# A minibinder against a KfrA DNA-binding domain protein

The target is the KfrA N-terminal DNA-binding domain-containing protein from *Tolumonas*.

Target sequence: MDEIFRIANQLAANGQPPSTALVKARLRQPVPMATLITAIQRWKQDPEAYKSLGFPGTADAESSAAPQPASPEDQLEMLQRQVEQLQQQVTMLAKRVSLLEQLG

Starting binder sequence: SNMSREEFLREVEAHRRFFEENPEDLRFYVGILREHPEWARYAMRAAKLYLRDPEKMGLPEETLAALLILYTVAKMMQQ

The two are predicted to dock like this:
Amino acid sequence: MDEIFRIANQLAANGQPPSTALVKARLRQPVPMATLITAIQRWKQDPEAYKSLGFPGTADAESSAAPQPASPEDQLEMLQRQVEQLQQQVTMLAKRVSLLEQLG
Amino acid sequence: SNMSREEFLREVEAHRRFFEENPEDLRFYVGILREHPEWARYAMRAAKLYLRDPEKMGLPEETLAALLILYTVAKMMQQ
């Protein structure tokens, strides 16, 4: 996800190693946690590969600096959605595993 | 995805380091696996198959990302 890499570039330029918390605070749209972790780890393995992407918000100010806090109901719904997305992936994983175990 | 055995192990190690540096994220997935211990067992089985013959797994990118997380966290919980 290019936006994640741009945020990681910005955080690194500010002397802060990217973390899921810092990147999520700057994201405008929610992303799956699995995608976020994978992107941050890939960035950390080779930050130079992503420098050409630049920084986020070239036209916008640092609007993520003070995101409106989500209500407790919004935070719960977001977490439930993340768990539901993970459940979908586990279901797909379980089907693939069962198929391959039957074949050999 | 056609991640090789070596690439898969490298990603698992990277995820382990990530969770060591980010305990909030680790606690989130530990909590999920305590509520769904069968998910940890599926991840362990899938990783075993992946390491034996990665070309046969053919997982979508999102599913492989979930496997990396769940397998890594499950292994960390066993230590």
């Amino acid at each position: 996800m290019d936006e994640i890499f741009r945020i990681a570039n910005q955080l690194a330029a500010n002397g802060q190693p990217p973390s899921t918390a810092l990147v999520k605070a700057r994201l405008r749209q929610p992303v799956p946690m699995a995608t976020l972790i994978t992107a941050i780890q890939r960035w950390k393995q080779d930050p130079e590969a992503y420098k050409s992407l630049g920084f986020p918000g070239t036209a916008d100010a640092e609007s993520s600096a003070a995101p409106q806090p989500a209500s407790p109901e919004d935070q719960l719904e977001m977490l439930q959605r993340q768990v539901e997305q993970l459940q979908q992936q586990v279901t797909m994983l379980a089907k693939r595993v069962s198929l391959l175990e039957q074949l050999g | 995805s056609n991640m090789s055995r070596e690439e898969f192990l490298r990603e698992v190690e990277a995820h382990r380091r990530f969770f060591e540096e980010n305990p909030e994220d680790l606690r989130f997935y530990v909590g999920i696996l305590r509520e769904h211990p069968e998910w940890a067992r599926y991840a362990m089985r899938a990783a075993k198959l992946y390491l034996r013959d990665p070309e046969k797994m053919g997982l979508p990118e999102e599913t492989l990302a979930a496997l990396l997380i769940l397998y890594t966290v499950a292994k960390m919980m066993q230590q």

Every structure and binding outcome described here is computed rather than measured.

## The surfaces around target L86 and T20

Round 1 applies I32W/W39I to the starting binder, the first parent, and predicted affinity decreases sharply. In the parent, I32 on helix 2 rests against target V83 and L86, while W39 on helix 3 covers target L86, Q87 and V90. The variant cannot be placed reliably on the target. The swap preserves composition, which suggests that this hydrophobic surface depends on where the bulk sits.

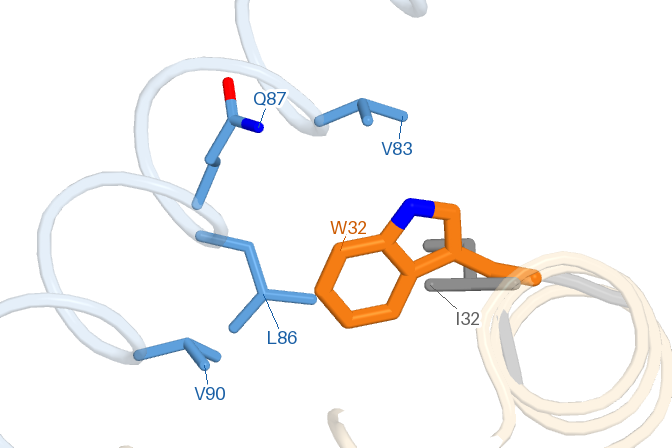
I32W overlaid on the parent's pose near target V83, L86, Q87 and V90, with the old side chain gray, the new one orange and target residues blue. Throughout, dashed lines are the polar contacts of just the one model drawn; the discussion ignores those that don't recur across predictions.

In round 2, F18L/R52Q is predicted to be neutral, and the parent stays. F18 on helix 1 lies against target T20, I37, I40 and Q41; in a shifted pose, the smaller leucine meets target T20 and M33. Position 52 has no stable contact in either form. Binder D25 loses its hydrogen bond to target T20, but binder E62 gains a salt bridge to target R42, perhaps in compensation.

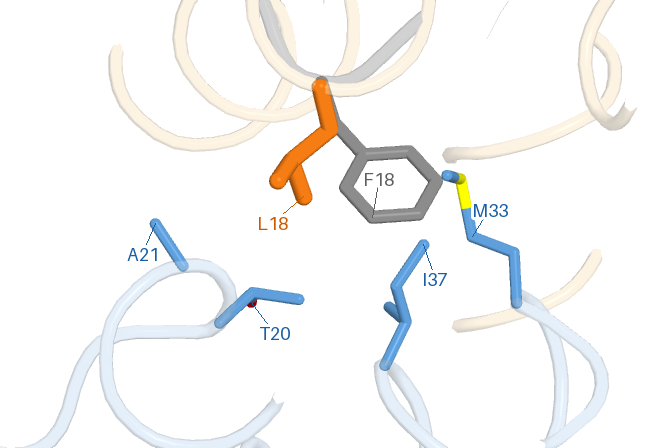
F18L near target T20, M33 and I37, with the parent overlaid on the new pose.

Round 3 introduces H15I/L70Q, which comes out far behind in the prediction. H15 on helix 1 only grazes target I37, T38 and Q41, whereas L70 on helix 4 sits against target L86. No reliable pose emerges. A polar amide facing that leucine is a plausible cause, although the edits are not separated.

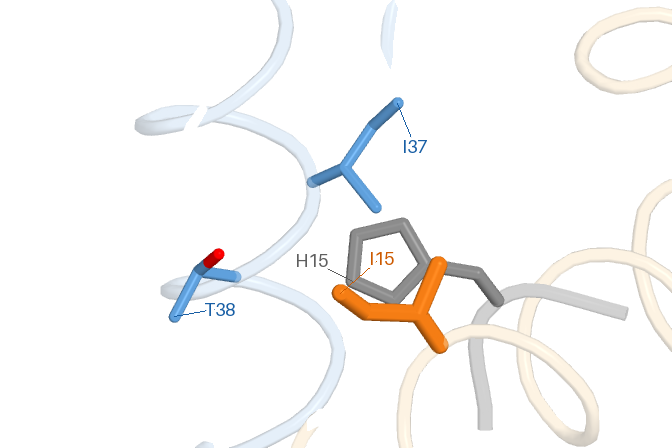
H15I beside target I37 and T38.

With D25E/E62L/L70T in round 4, predicted binding is weaker, and the pose is again uncertain. Lengthening D25 on helix 2 could disturb its hydrogen bond to target T20, while E62 on helix 4 has only marginal contact with target Q89 to lose. Threonine, like glutamine, makes position 70 more polar, consistent with a preference for a hydrophobic partner at target L86.

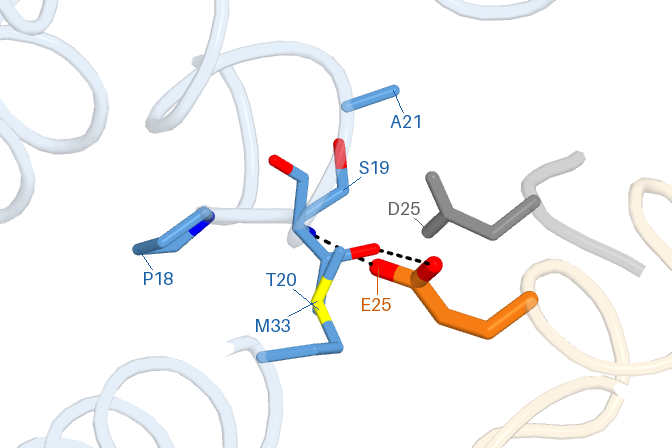
D25E near target S19, T20 and A21.

## Binder position 42 and the target's V90–A94 surface

Round 5 makes R41E/Y42V on helix 3. Predicted affinity increases, and this variant becomes the parent. Binder position 41 has no persistent contact before or after. Y42 reaches only target A94, but valine fits against target V90, L93 and A94. A compact, branched side chain appears to suit this shallow nonpolar patch, though the charge reversal at position 41 may also contribute.

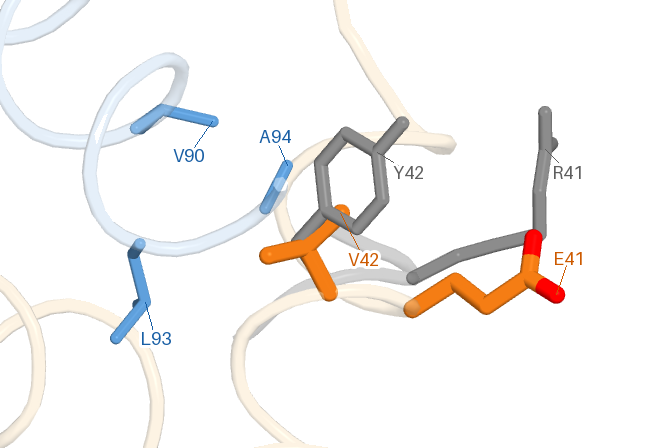
Y42V and R41E, with target V90, L93 and A94.

The predicted effect of F18L/F28N/V42K in round 6 is negative. The pose shifts, and L18 retains only target I37 from the phenylalanine's patch. On helix 2, N28 gives up the contact that F28 makes with target L79, and K42 keeps target A94 but loses V90 and L93. All three edits reduce hydrophobic coverage, which probably outweighs a salt bridge gained between binder E61 and target R42.

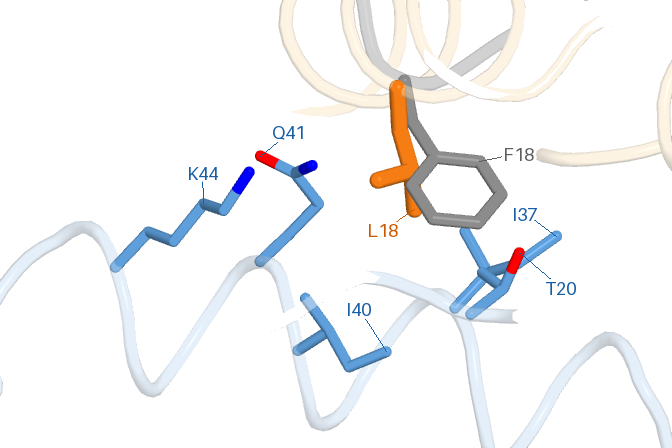
F18L near target T20, I37, I40 and Q41, with the parent overlaid on the new pose.

Round 7, D25I/V42I/K56A, leaves predicted affinity about the same, so the parent is retained. I25 cannot form the aspartate's hydrogen bonds to target T20, and I42 touches target L93 and A94 but not V90. In the loop after helix 3, A56 keeps the bond to target R96, which uses the binder's backbone. Binder F18 also loses contacts as the pose moves. That these losses cost so little suggests that the T20 region is not an essential anchor.

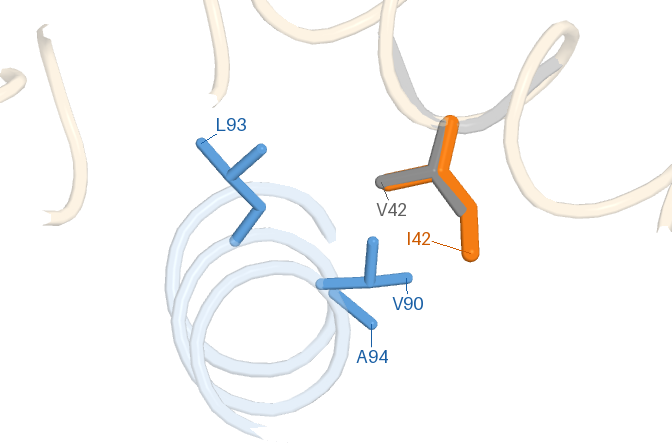
V42I against target V90, L93 and A94, with the parent overlaid on the new pose.

## Binder helix 1 and the contacts along target Q89–E101

In round 8, F18Y/F19Y/G58E comes out ahead in the prediction and is carried forward. Helix 1 adopts a different position: Y18 leaves target T20, I37, I40 and Q41 for P32 and T35. Binder M3 and A14 now meet target M33 and P32, respectively, and binder E11 hydrogen-bonds to the backbone of target M33. Y19 has no lasting contact, and the loop residue E58 just reaches target R96, whose charge it complements. The new seating may explain the gain, but no single edit can be credited.

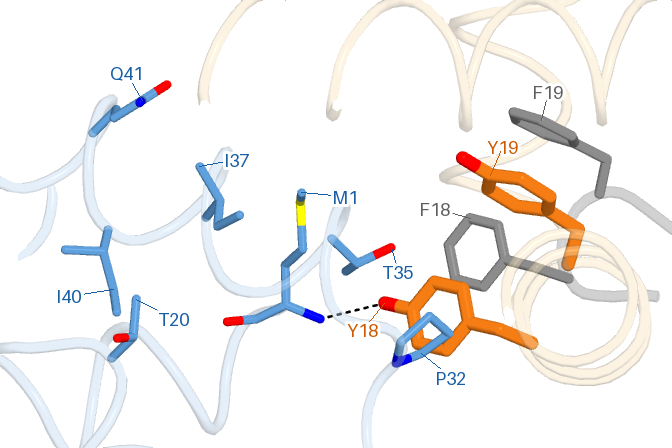
F18Y and F19Y, with target residues including T20, P32, T35 and I37.

Round 9 changes helix 4 with A66G/L67Y, which is predicted to be strongly deleterious. In the parent, A66 adjoins target Q89 and L67 lies against target L93; the variant has no dependable pose. Glycine removes a methyl group and tends to destabilize helices, while tyrosine may be too large for the leucine's space. Either could upset a close fit.

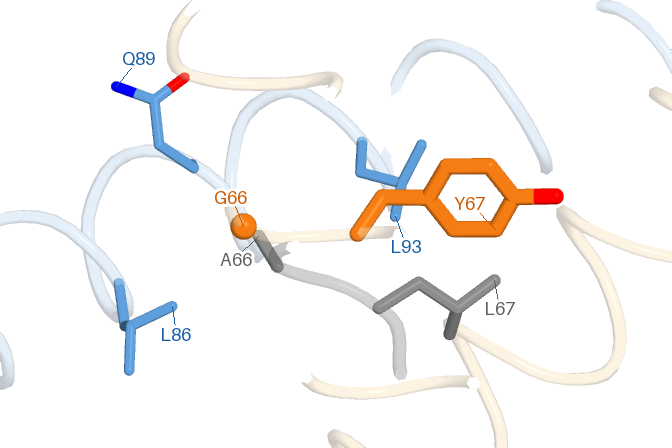
A66G and L67Y facing target L86, Q89 and L93.

Predicted binding is weaker after H15K/W39F/L49H in round 10. F39 preserves the tryptophan's partners, and H49 on helix 3 extends from target V97 to L100 and E101, hydrogen-bonding to the latter. K15, however, abandons the histidine's contacts with target P32 and A34 to bond with T38 and Q41. Binder M3, E11 and A14 also leave target P32 and M33, so the new polar contacts seem a poor exchange for the previous seating of helix 1.

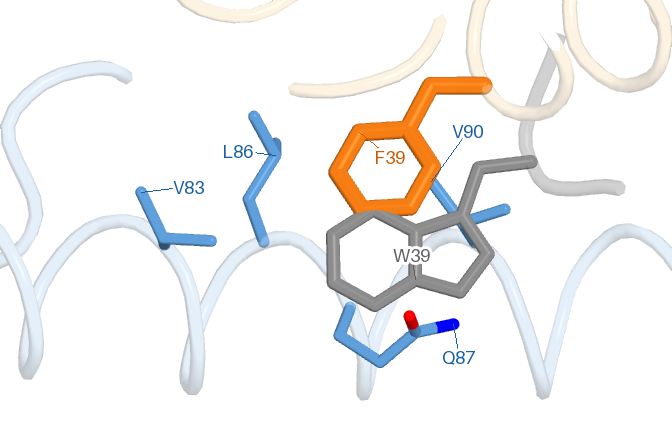
W39F beside target V83, L86, Q87 and V90.

Round 11 tests A46P/L68H, and the predicted effect is negative. P46 touches target L93 and V97 more fully than alanine does, but proline lacks a backbone NH and may distort helix 3. On helix 4, H68 loses the leucine's contact with target A34. Helix 1 again slips away from target P32 and M33, with binder Y18 returning to target T20 and I37.

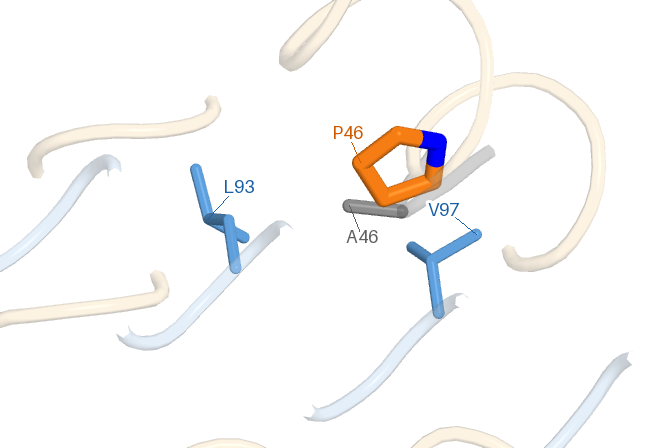
A46P next to target L93 and V97.

For I32L/L49H/T63V in round 12, predicted affinity falls steeply. L32 keeps target V83 but loses L86, and H49 trades target V97 for a hydrogen bond to E101. On helix 4, V63 resembles threonine in shape and stays against target M92 and L93, but it has no hydroxyl, and both hydrogen bonds to target Q89 disappear. Losses at several points along the target helix probably add up.

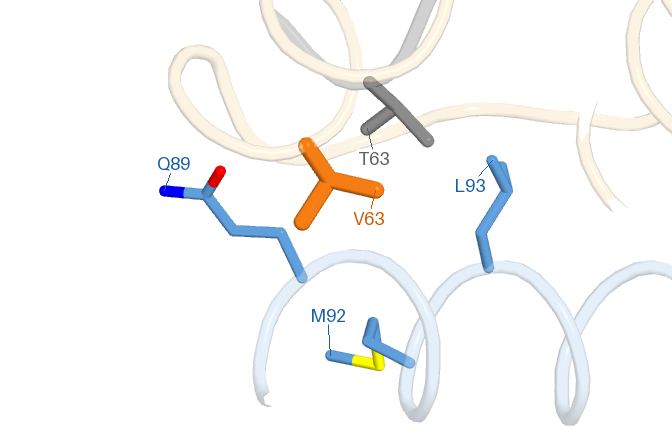
T63V among target Q89, M92 and L93.

## The target's P32–T35 segment and the R96–E101 end

Round 13 makes the single edit H15Q, which is predicted to be beneficial and gives the new parent. Histidine contacts target P32 and A34 and bonds to the A34 backbone. Glutamine keeps P32 and bonds to target T35 instead. Its flexible, neutral amide may find better hydrogen-bond geometry here than the rigid ring.

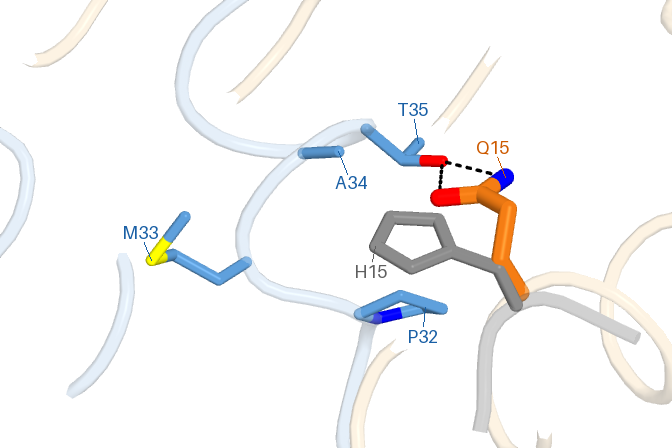
H15Q beside target P32, M33, A34 and T35.

In round 14, R45L comes out behind in the prediction. R45 on helix 3 lies along target V97 and forms a salt bridge with target E101, whereas leucine contacts target V90. The binder slides along the target helix, bringing its F28 to target Q75 and its I32 to target L76. The arginine therefore appears to help set the register of an otherwise repetitive hydrophobic surface.

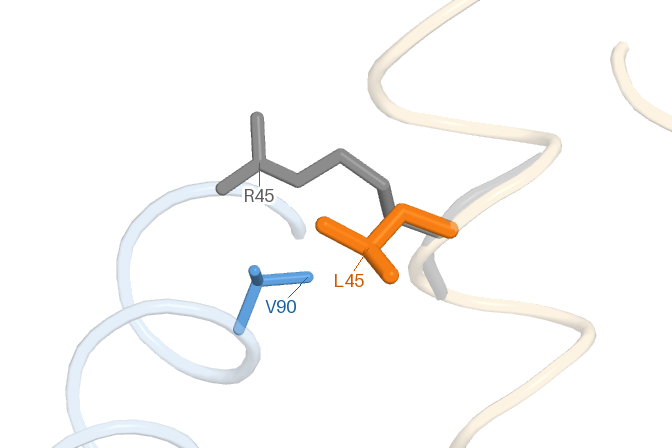
R45L near target V90, with the parent overlaid on the new pose.

Round 15 restores two starting residues with Q15H/E58G, and predicted binding is much weaker. H15 gives up the bond to target T35 and resumes its earlier contacts. G58 loses the backbone hydrogen bond that E58 makes to target R96, although binder M57 gains one. The loss exceeds the gain from H15Q alone, suggesting that E58 also matters, perhaps through its charge or by making the loop less flexible.

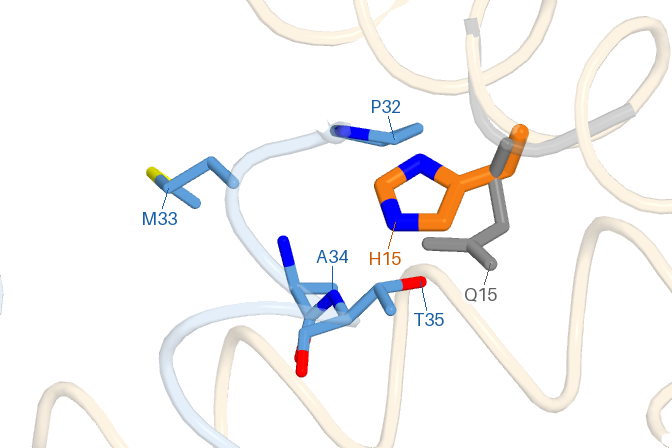
Q15H beside target P32, M33, A34 and T35.

Round 16 combines E11K/A14I/L59F, with a strongly negative predicted effect. K11 loses the glutamate's hydrogen bond to the backbone of target M33, and the bulkier I14 leaves target P32 and only brushes I37. In the loop, F59 keeps target L93 and adds R96. Because binder Q15 also loses target P32 and T35, displacement of helix 1 is the likelier explanation.

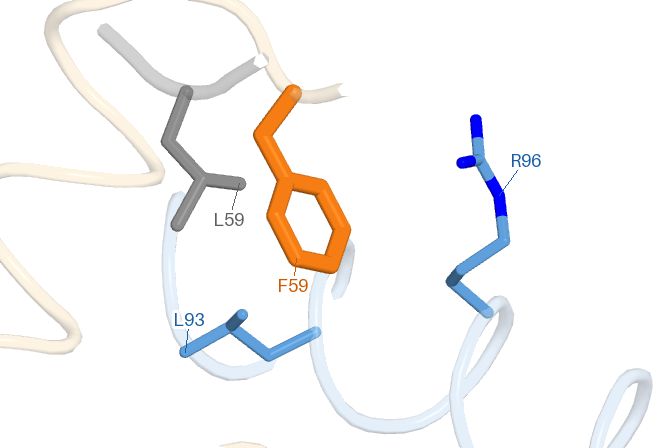
L59F against target L93 and R96.

In round 17, D25I/E61A is predicted to be highly deleterious. D25 has only a faint contact with target M1, and I25 has no stable partner. On helix 4, E61 lies against target I37, while alanine meets target Q41. Binder M3 and E11 leave target M33 as the pose changes. The modest contacts at the edited positions do not readily explain so large a loss.

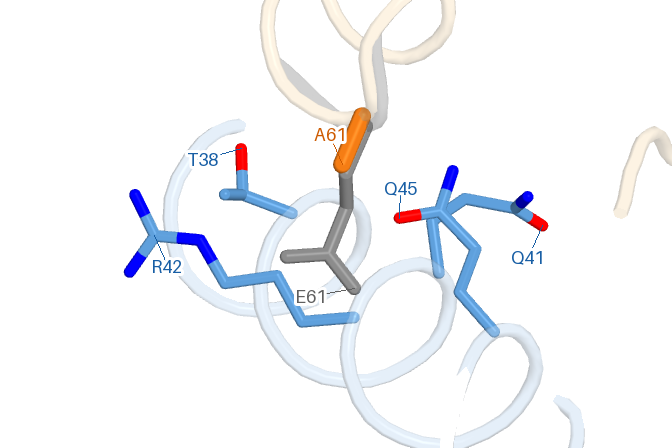
E61A near target T38, Q41 and R42, with the parent overlaid on the new pose.

## The interface as a whole

The best design is the round 13 variant, carrying H15Q/F18Y/F19Y/R41E/Y42V/G58E. It comes out far ahead of the starting binder in the prediction, and its interface is modelled with confidence.

Final binder sequence: SNMSREEFLREVEAQRRYYEENPEDLRFYVGILREHPEWAEVAMRAAKLYLRDPEKMELPEETLAALLILYTVAKMMQQ

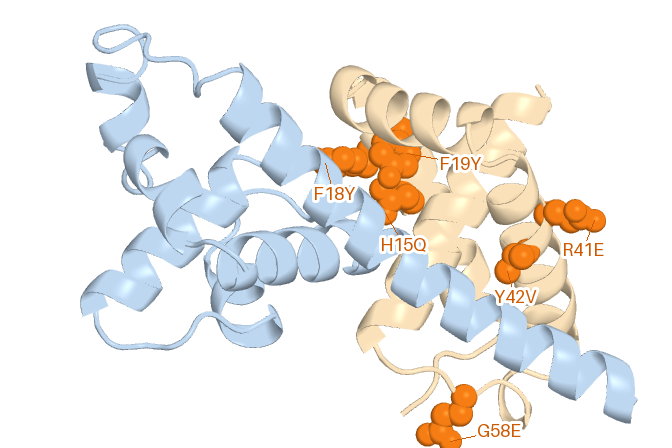
The final complex, with the target pale blue, the binder pale orange and side chains that differ from the start as orange spheres.

The predictions favor close hydrophobic coverage of the target helix from L79 to L100. Binder F28, I32, W39 and L70 cover target L79 through V90, while V42, A46, L49 and L67 continue the surface over L93, A94 and V97. Position 42 appears to suit a compact aliphatic residue. Polar contacts seem to align this surface: binder T63 with target Q89, R45 with target E101, and E58 with target R96.

At the target's P32–T35 segment, the predictions favor binder helix 1 seated with glutamate at 11, a small residue at 14, glutamine at 15 and tyrosine at 18, with binder L68 against target A34.

The single edits argue for keeping arginine at 45 and for glutamine over histidine at 15. Evidence from combined edits is less specific, but it weighs against polar residues at 28 or 70, lysine at 42, exchanging the sizes of 32 and 39, proline or glycine within the contacting helices, removing the hydroxyl at 63, and changes that pull helix 1 away from target P32 and M33.